Student: The target is a HEAT repeat domain-containing protein from Sphingobacteriales: MLSQQLLAKLISSTIGKAKVLELTSTITEQQFPLCDLIDLTFHPDKKIAFRASWILENVLMQNANAYVTDLPYLLHRFPEVNHASSQRHYANILTRLTSSKGHPDIKAALANINMEPVVEKLFDWMIDPKVLVAVKCSAAEALMHLSQRYDWITEELRNQLEFLMRNGTAALQARGKMILKKIQTKS

The starting minibinder is: MSEEEIYRKFEKAYRRALERRIREQGELSEAERARAFRRMERYFLMYMLNSDGSEEDLRFLLSFFD

Co-folded model of the target and the binder:
């Protein structure tokens, strides 16, 4: 029977994708509490936090609708995410959860949660030069999804990208152009 | 130009934009006022963290408060 302590021990050493998928299956089959997994993503050992975040992304990518009741806790903890490896996984999670093509139960649950603290954190990531470009791209995608609910996001995201691309790396400029095109084609 | 001087330029632009918004569309809610202030501070940080100090970049960012 998987416990939080056993899971922390199992991910205290290097693991690969096959083990992540195995643990993902164990977590879902045994109905392991998602809040305990979320807590591990904030573990003081950065390797454990990273590996827990990787597993959390896989769990939610496979079946987020099984965890609808955990969404308030997930989103409450989201603004605390500051570790680079965890940022990537949490950004991907947000992009999936906010998608208009997601499960209706997810959509309904999110509508009952004030996500402005999440929006503010995503914009903080956009302007932070220490945040990886790939994370900024996922954050921008999530912001575009959230613009359906918070209509001020679209103009703000465009403004930030226009400035950041003036001084950004070639990678940021290339990815920023793609994001700007997506903003222009969505209504 | 000092960090303080740059911050005051953003603060001044923010204040003028806020006054114009209120004049044209009426008083802001508490949430709207808080968001406008956080936006000003984020633009200041965006300049300080991502620009090499060019005055052209400063004018570009300040123009978003027009």
């Amino acid at each position: 029977m998987l416990s939080q302590q056993l899971l922390a021990k199992l991910i205290s050493s290097t693991i690969g994708k096959a083990k992540v998928l195995e643990l993902t299956s164990t977590i879902t089959e045994q109905q392991f509490p998602l809040c305990d997994l979320i807590d591990l993503t904030f573990h003081p050992d950065k390797k454990i936090a990273f590996r827990a975040s990787w597993i959390l992304e896989n769990v939610l990518m496979q079946n987020a609708n099984a965890y609808v009741t955990d969404l308030p806790y997930l989103l409450h903890r989201f603004p605390e995410v500051n570790h680079a490896s965890s940022q990537r996984h949490y950004a991907n999670i947000l992009t999936r959860l906010t998608s208009s093509k997601g499960h209706p139960d997810i959509k309904a649950a999110l509508a009952n949660i004030n996500m402005e603290p999440v929006v503010e954190k995503l914009f903080d990531w956009m302007i932070d030069p220490k945040v990886l470009v790939a994370v900024k791209c996922s954050a921008a995608e999530a912001l575009m999804h959230l613009s359906q609910r918070y209509d001020w996001i679209t103009e703000e995201l465009r403004n930030q990208l226009e400035f950041l691309m003036r001084n950004g790396t070639a990678a940021l400029q290339a990815r920023g152009k793609m994001i700007l095109k997506k903003i222009q084609t969505k209504s | 130009m000092s960090e303080e001087e740059i911050y005051r330029k953003f603060e001044k632009a923010y204040r003028r934009a806020l006054e114009r918004r209120i004049r044209e569309q009426g008083e802001l809610s508490e949430a709207e006022r808080a968001r406008a202030f956080r936006r000003m501070e984020r633009y200041f940080l965006m300049y300080m963290l991502n620009s090499d100090g060019s005055e052209e970049d400063l004018r570009f960012l300040l123009s978003f408060f027009d």

Tutor: Each effect described here reflects how a model rates a predicted interface, so structures and outcomes alike are computed, not measured.

Student: The first trial is D57T. What does the binder's Asp57 touch?

Tutor: It packs on the target's Phe163, forms a salt bridge with Arg166 and hydrogen-bonds to Asn167. The mutation is expected to hurt badly. Threonine loses both polar links and only grazes Phe163. Its branched side chain may also suit this helix poorly.

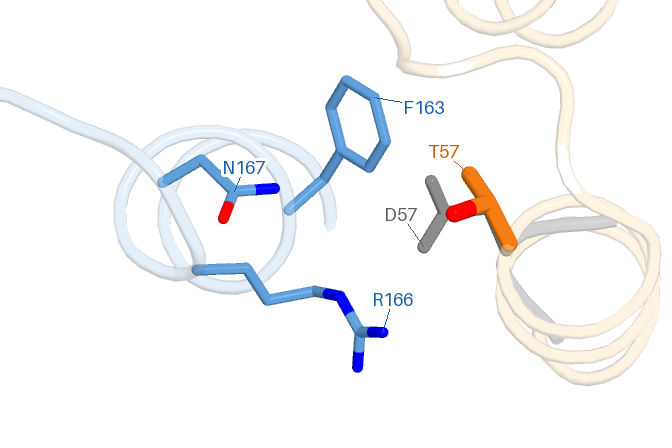
D57T beside Phe163, Arg166 and Asn167, with the old side chain gray, the new one orange and target residues blue. Here and below, any dashes link polar atoms that lie close in one sampled model; the text follows the consensus of the predictions, so the two can differ.

Student: What about F60P+F64Y?

Tutor: Phe60 rests on the target's Glu162, Phe163 and Arg166, and Phe64 on Asn159. The pair is expected to hurt. Tyr64 adds a hydrogen bond to Glu162, but Pro60 makes no lasting contact. Proline may disrupt the helix, though the two effects cannot be separated.

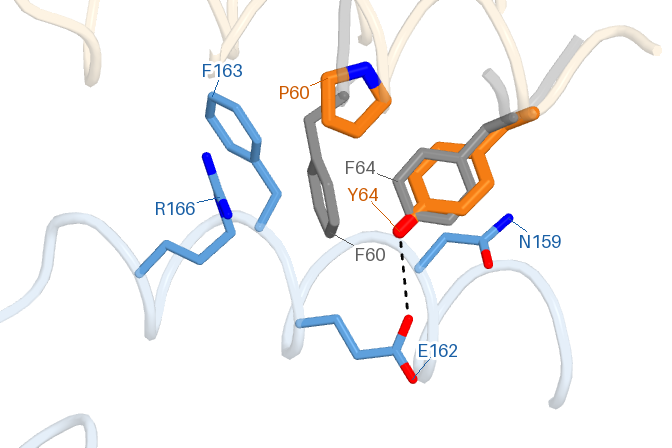
F60P+F64Y with the target's Asn159, Glu162, Phe163 and Arg166.

Student: And R39F+M46L?

Tutor: Arg39 forms a salt bridge with the target's Glu156, while Met46 sits against Ile127, Gln160, Phe163 and Leu164. This is expected to help, and it becomes the reference, the design that later trials build on. Leu46 keeps the same neighbours, while Phe39 covers Phe123, Trp152 and Glu156. Aromatic packing may be worth more here than an exposed charge pair.

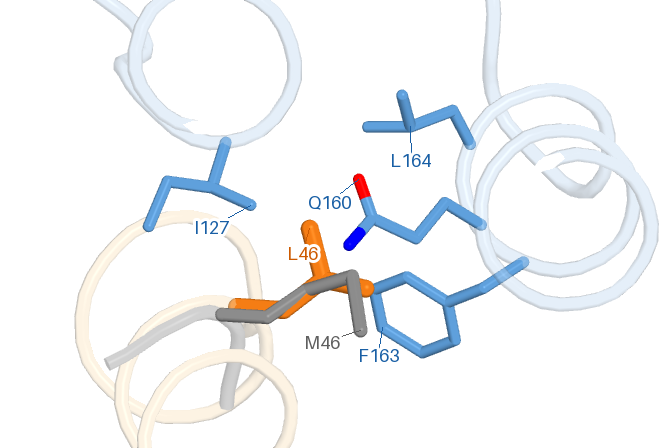
M46L among the target's Ile127, Gln160, Phe163 and Leu164.

Student: How does F39A+N50Y+F64K fare?

Tutor: Phe39 fills that aromatic patch, Asn50 hydrogen-bonds to the backbone of the target's Ile127, and Phe64 lies on Asn159. Together they are expected to hurt. Tyr50 adds packing and a hydrogen bond to Lys136, and Lys64 pairs with Glu162, but Ala39 hardly reaches the target. Losing the ring at 39 may outweigh those gains.

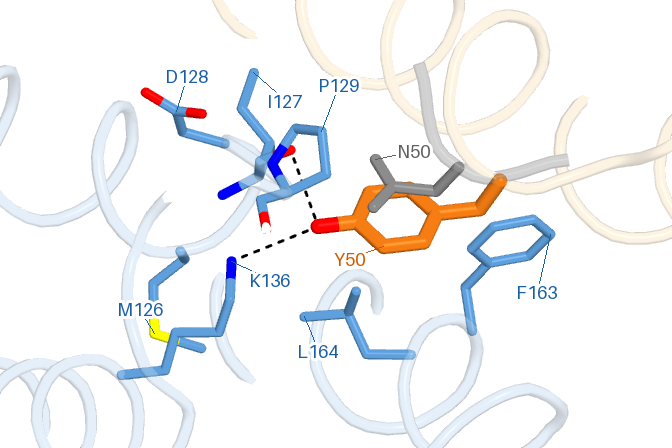
N50Y near the target's Ile127, Pro129, Lys136, Phe163 and Leu164.

Student: What happens with R38E+R42T?

Tutor: Both arginines form salt bridges with the target's Glu120. Arg42 also pairs with Asp124, bonds to the Glu120 backbone and packs on Phe123 and Ile127. The change is expected to hurt severely, and the binder can no longer be placed reliably. Removing two positive charges and adding a negative one probably conflicts with this acidic surface.

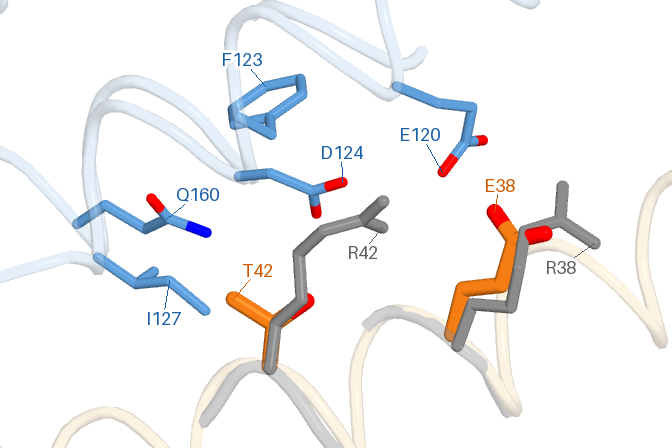
R38E+R42T laid onto the reference pose, near the target's Glu120, Phe123, Asp124 and Ile127.

Student: Back at position 57, what about D57A?

Tutor: Asp57 still touches the target's Phe163 and pairs with Arg166. Alanine is expected to help, giving a new reference. It keeps the Phe163 contact, while the binder's Ser51 gains one and Asn50 reaches Leu164. The salt bridge thus seems dispensable, and a small, helix-friendly residue may settle where threonine fits awkwardly.

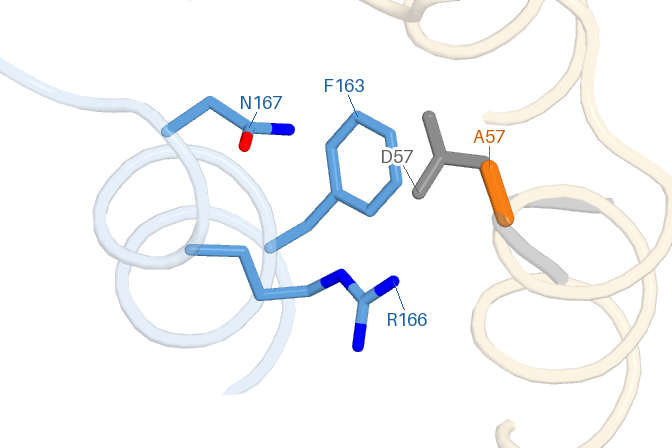
D57A beside the target's Phe163, Arg166 and Asn167.

Student: And L49Y?

Tutor: Leu49 leans on Pro129, in a target loop. Tyrosine is expected to hurt. It finds no partner beyond that proline, and the binder's Leu46 loses Gln160, so the extra bulk may shift the helix.

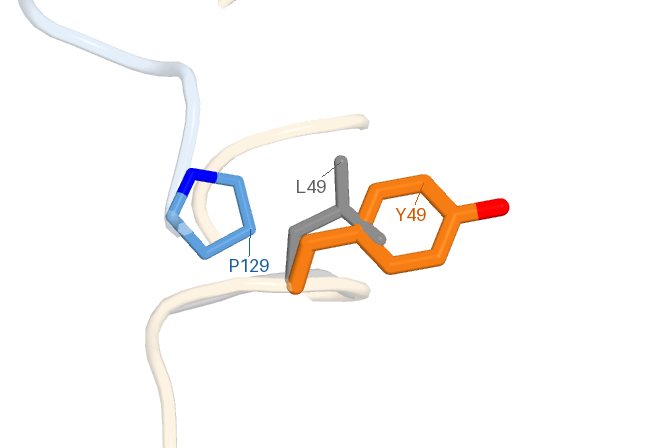
L49Y against the target's Pro129.

Student: What does R35W+R42Q do?

Tutor: Arg35 lies on the target's Trp152, and Arg42 bridges Glu120 and Asp124. This is expected to hurt greatly, leaving no trustworthy binding position. Glutamine cannot form salt bridges, which makes the loss of Arg42 a suspect again, but Arg35 changes too.

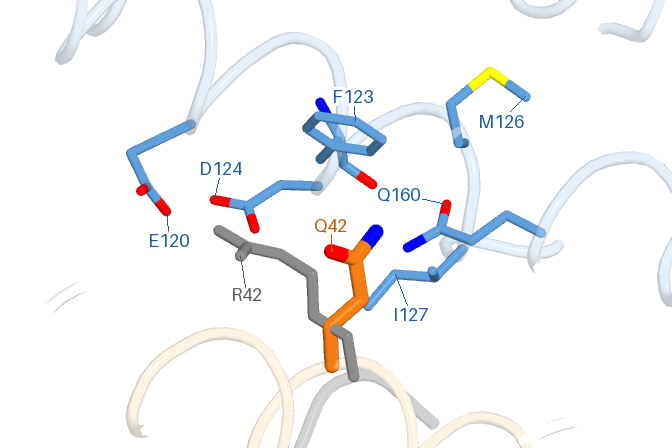
R42Q laid onto the reference pose, near the target's Glu120, Phe123, Asp124 and Ile127.

Student: How about Y43N?

Tutor: Tyr43 hydrogen-bonds to the target's Glu156 and Asn159. Shortening it is expected to hurt. Asn43 holds no consistent contact, and the binder's Phe39 slips off Phe123 and Trp152. Tyrosine probably both reaches its polar partners and supports the neighbouring ring.

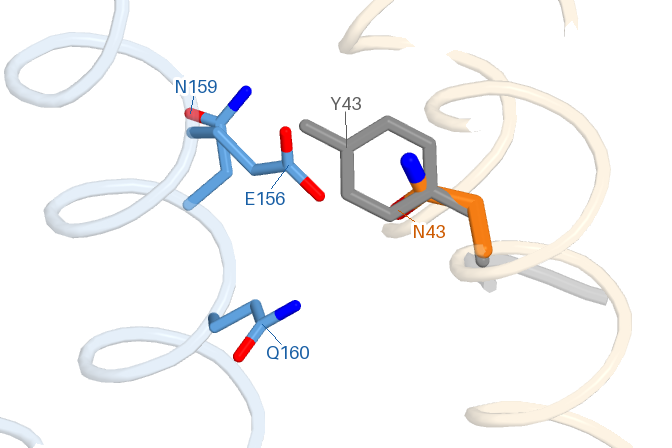
Y43N with the target's Glu156, Asn159 and Gln160.

Student: Then F39L+E56Q+L61T?

Tutor: Phe39 covers the target's Phe123, Trp152 and Glu156, Glu56 brushes Arg166, and Leu61 packs on Phe163. The combination is expected to hurt. Gln56 and Thr61 keep their contacts, but Leu39 retains only Glu156. Leucine may be too small to span the aromatic patch, although its share of the loss is uncertain.

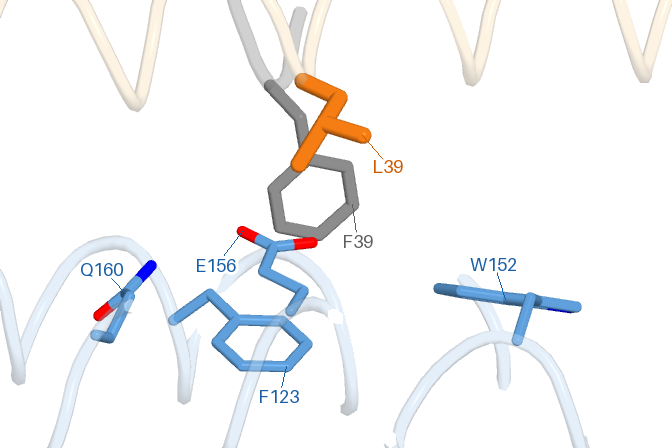
F39L near the target's Phe123, Trp152 and Glu156.

Student: What about E3R+F10L+F65Y?

Tutor: None of these binder residues is in regular contact with the target. The set is expected to help and becomes the reference. The new residues stay off the target too. Elsewhere, Arg35 pairs with the target's Glu116, and Phe39 and Arg42 pack on Glu120, while other contacts disappear. The contacts do not explain the gain.

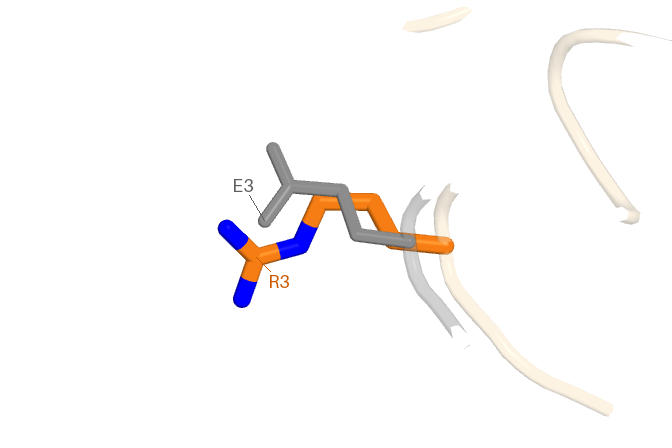
E3R, with no target residue close enough to be drawn.

Student: And R35E?

Tutor: Arg35 now has that salt bridge to the target's Glu116 as well as its packing on Trp152. Reversing the charge is expected to hurt sharply. No dependable pose emerges, plausibly because glutamate is repelled by the acidic residues nearby.

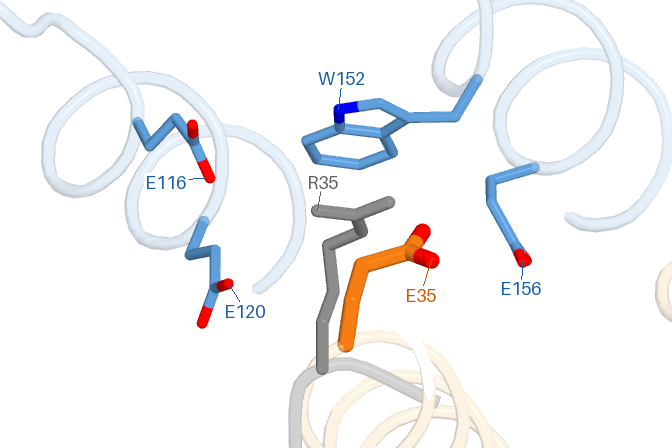
R35E laid onto the reference pose, near the target's Glu116, Glu120, Trp152 and Glu156.

Student: What comes of Y47V?

Tutor: Tyr47 packs on the target's Phe163. Valine is expected to hurt a great deal. It scarcely reaches that ring, and the binder's Ser51 loses it too. The larger aromatic side chain probably helps enclose Phe163.

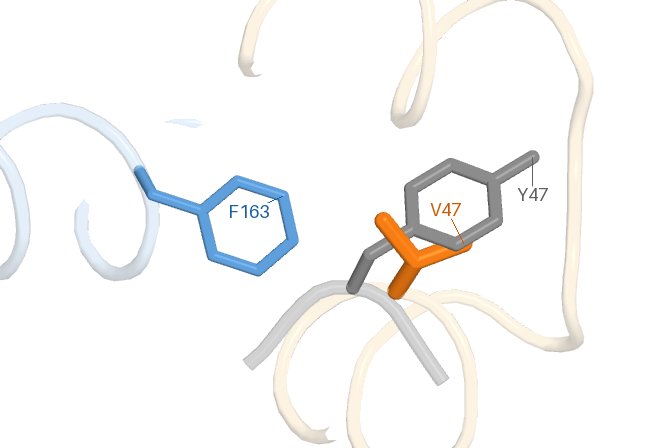
Y47V beside the target's Phe163.

Student: And L46F?

Tutor: Leu46 nestles against the target's Gln160, Phe163 and Leu164. The mutation is expected to hurt heavily. Phe46 adds Ile127, but the binder's Asn50 loses Leu164 and Phe39 loses Glu120. A rigid ring may crowd this site.

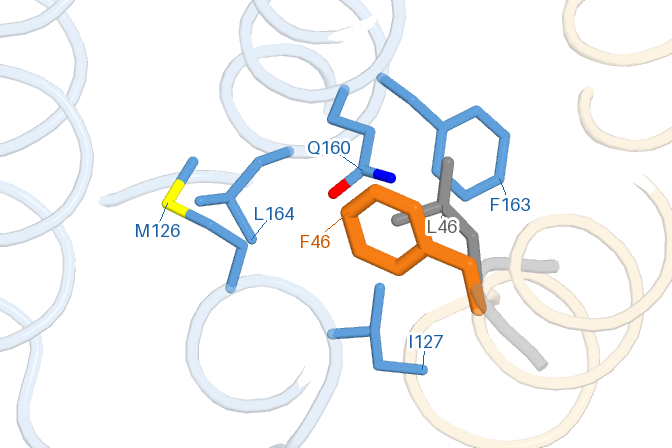
L46F among the target's Ile127, Gln160, Phe163 and Leu164.

Student: What about L46M, restoring the original residue?

Tutor: Leu46 starts with the same neighbours. Methionine is expected to make little difference, so the reference keeps leucine. Met46 also reaches the target's Ile127, and its flexibility probably avoids crowding. This suggests that Phe39 drives the gain from R39F+M46L, though the background has since changed.

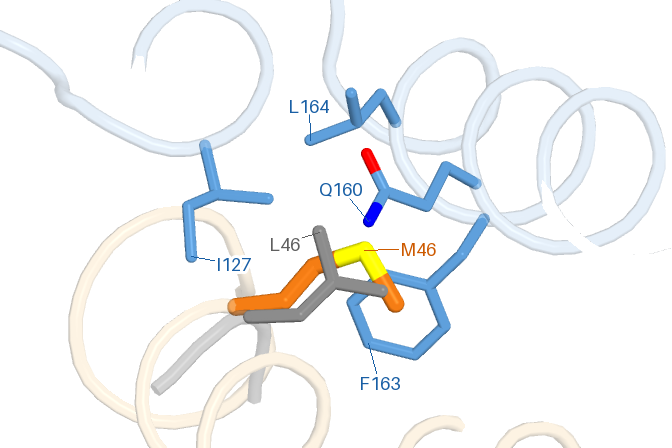
L46M among the target's Ile127, Gln160, Phe163 and Leu164.

Student: How does R35F do?

Tutor: It replaces the arginine contacting the target's Glu116 and Trp152, and is expected to hurt considerably. The binder adopts a different pose, with Phe35 on the target's Val68, Thr69, Pro72 and Ala109. Since a neutral ring fares poorly just as glutamate does, the positive charge probably helps fix the binder's position.

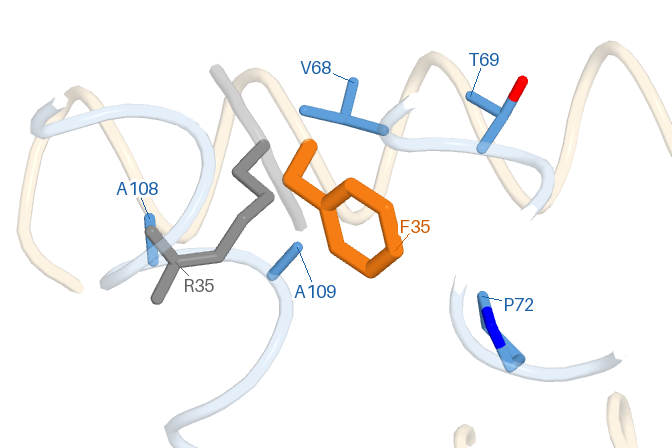
R35F with the old binder laid onto the new pose, near the target's Val68, Thr69, Pro72 and Ala109.

Student: And F39M+A57E+F64L?

Tutor: Phe39 touches the target's Glu120, Phe123, Trp152 and Glu156, Ala57 skims Phe163 and Arg166, and Phe64 packs on Asn159 and Phe163. These mutations are expected to hurt. Glu57 links to Arg166 and Asn167, but Met39 loses Glu120, and both Leu64 and the binder's Tyr47 lose Phe163. The polar gains seem not to repay the lost packing, though no single mutation can be blamed.

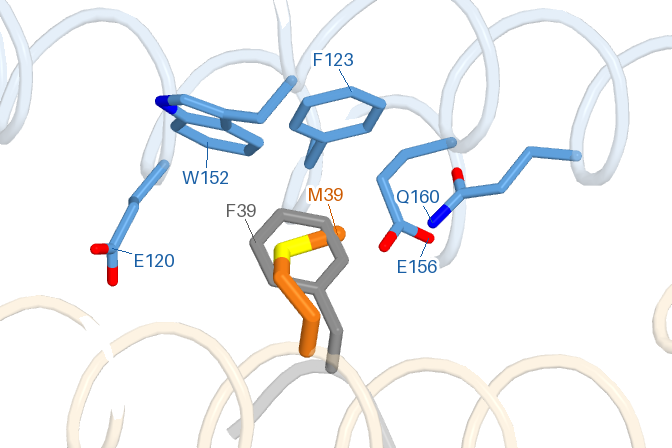
F39M near the target's Glu120, Phe123, Trp152 and Glu156.

Student: Which design is best overall?

Tutor: The one carrying E3R+F10L+R39F+M46L+D57A+F65Y. Its interface is confidently modelled, and it is predicted to be far better than the start: MSREEIYRKLEKAYRRALERRIREQGELSEAERARAFRFMERYFLLYMLNSDGSEEALRFLLSFYD

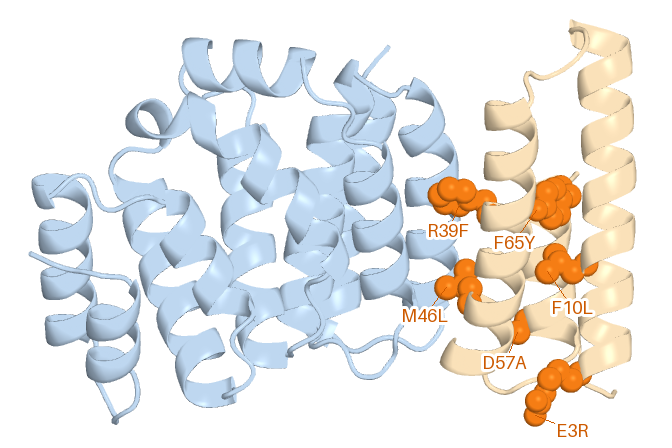
The final complex, with the target pale blue, the binder pale orange and side chains that differ from the start as orange spheres.

Student: So what does this target want from a binder?

Tutor: The predictions favor positive charge facing the target's Glu116, Glu120 and Asp124, supplied by the binder's Arg35, Arg38 and Arg42. The evidence is clearest for Arg35, since the others change only alongside a second mutation. They also favor phenylalanine at 39 over the target's Phe123 and Trp152, and tyrosine at 43 to reach Glu156 and Asn159.

Around the target's Phe163, they favor close packing: leucine or methionine at 46, tyrosine at 47 and a small alanine at 57, with Phe60, Leu61 and Phe64 completing the surface. They argue against removing the arginines, putting rings at 46 or 49, shrinking either tyrosine, or placing threonine at 57 and probably proline at 60. Extra polar contacts do not appear to compensate for lost aromatic packing.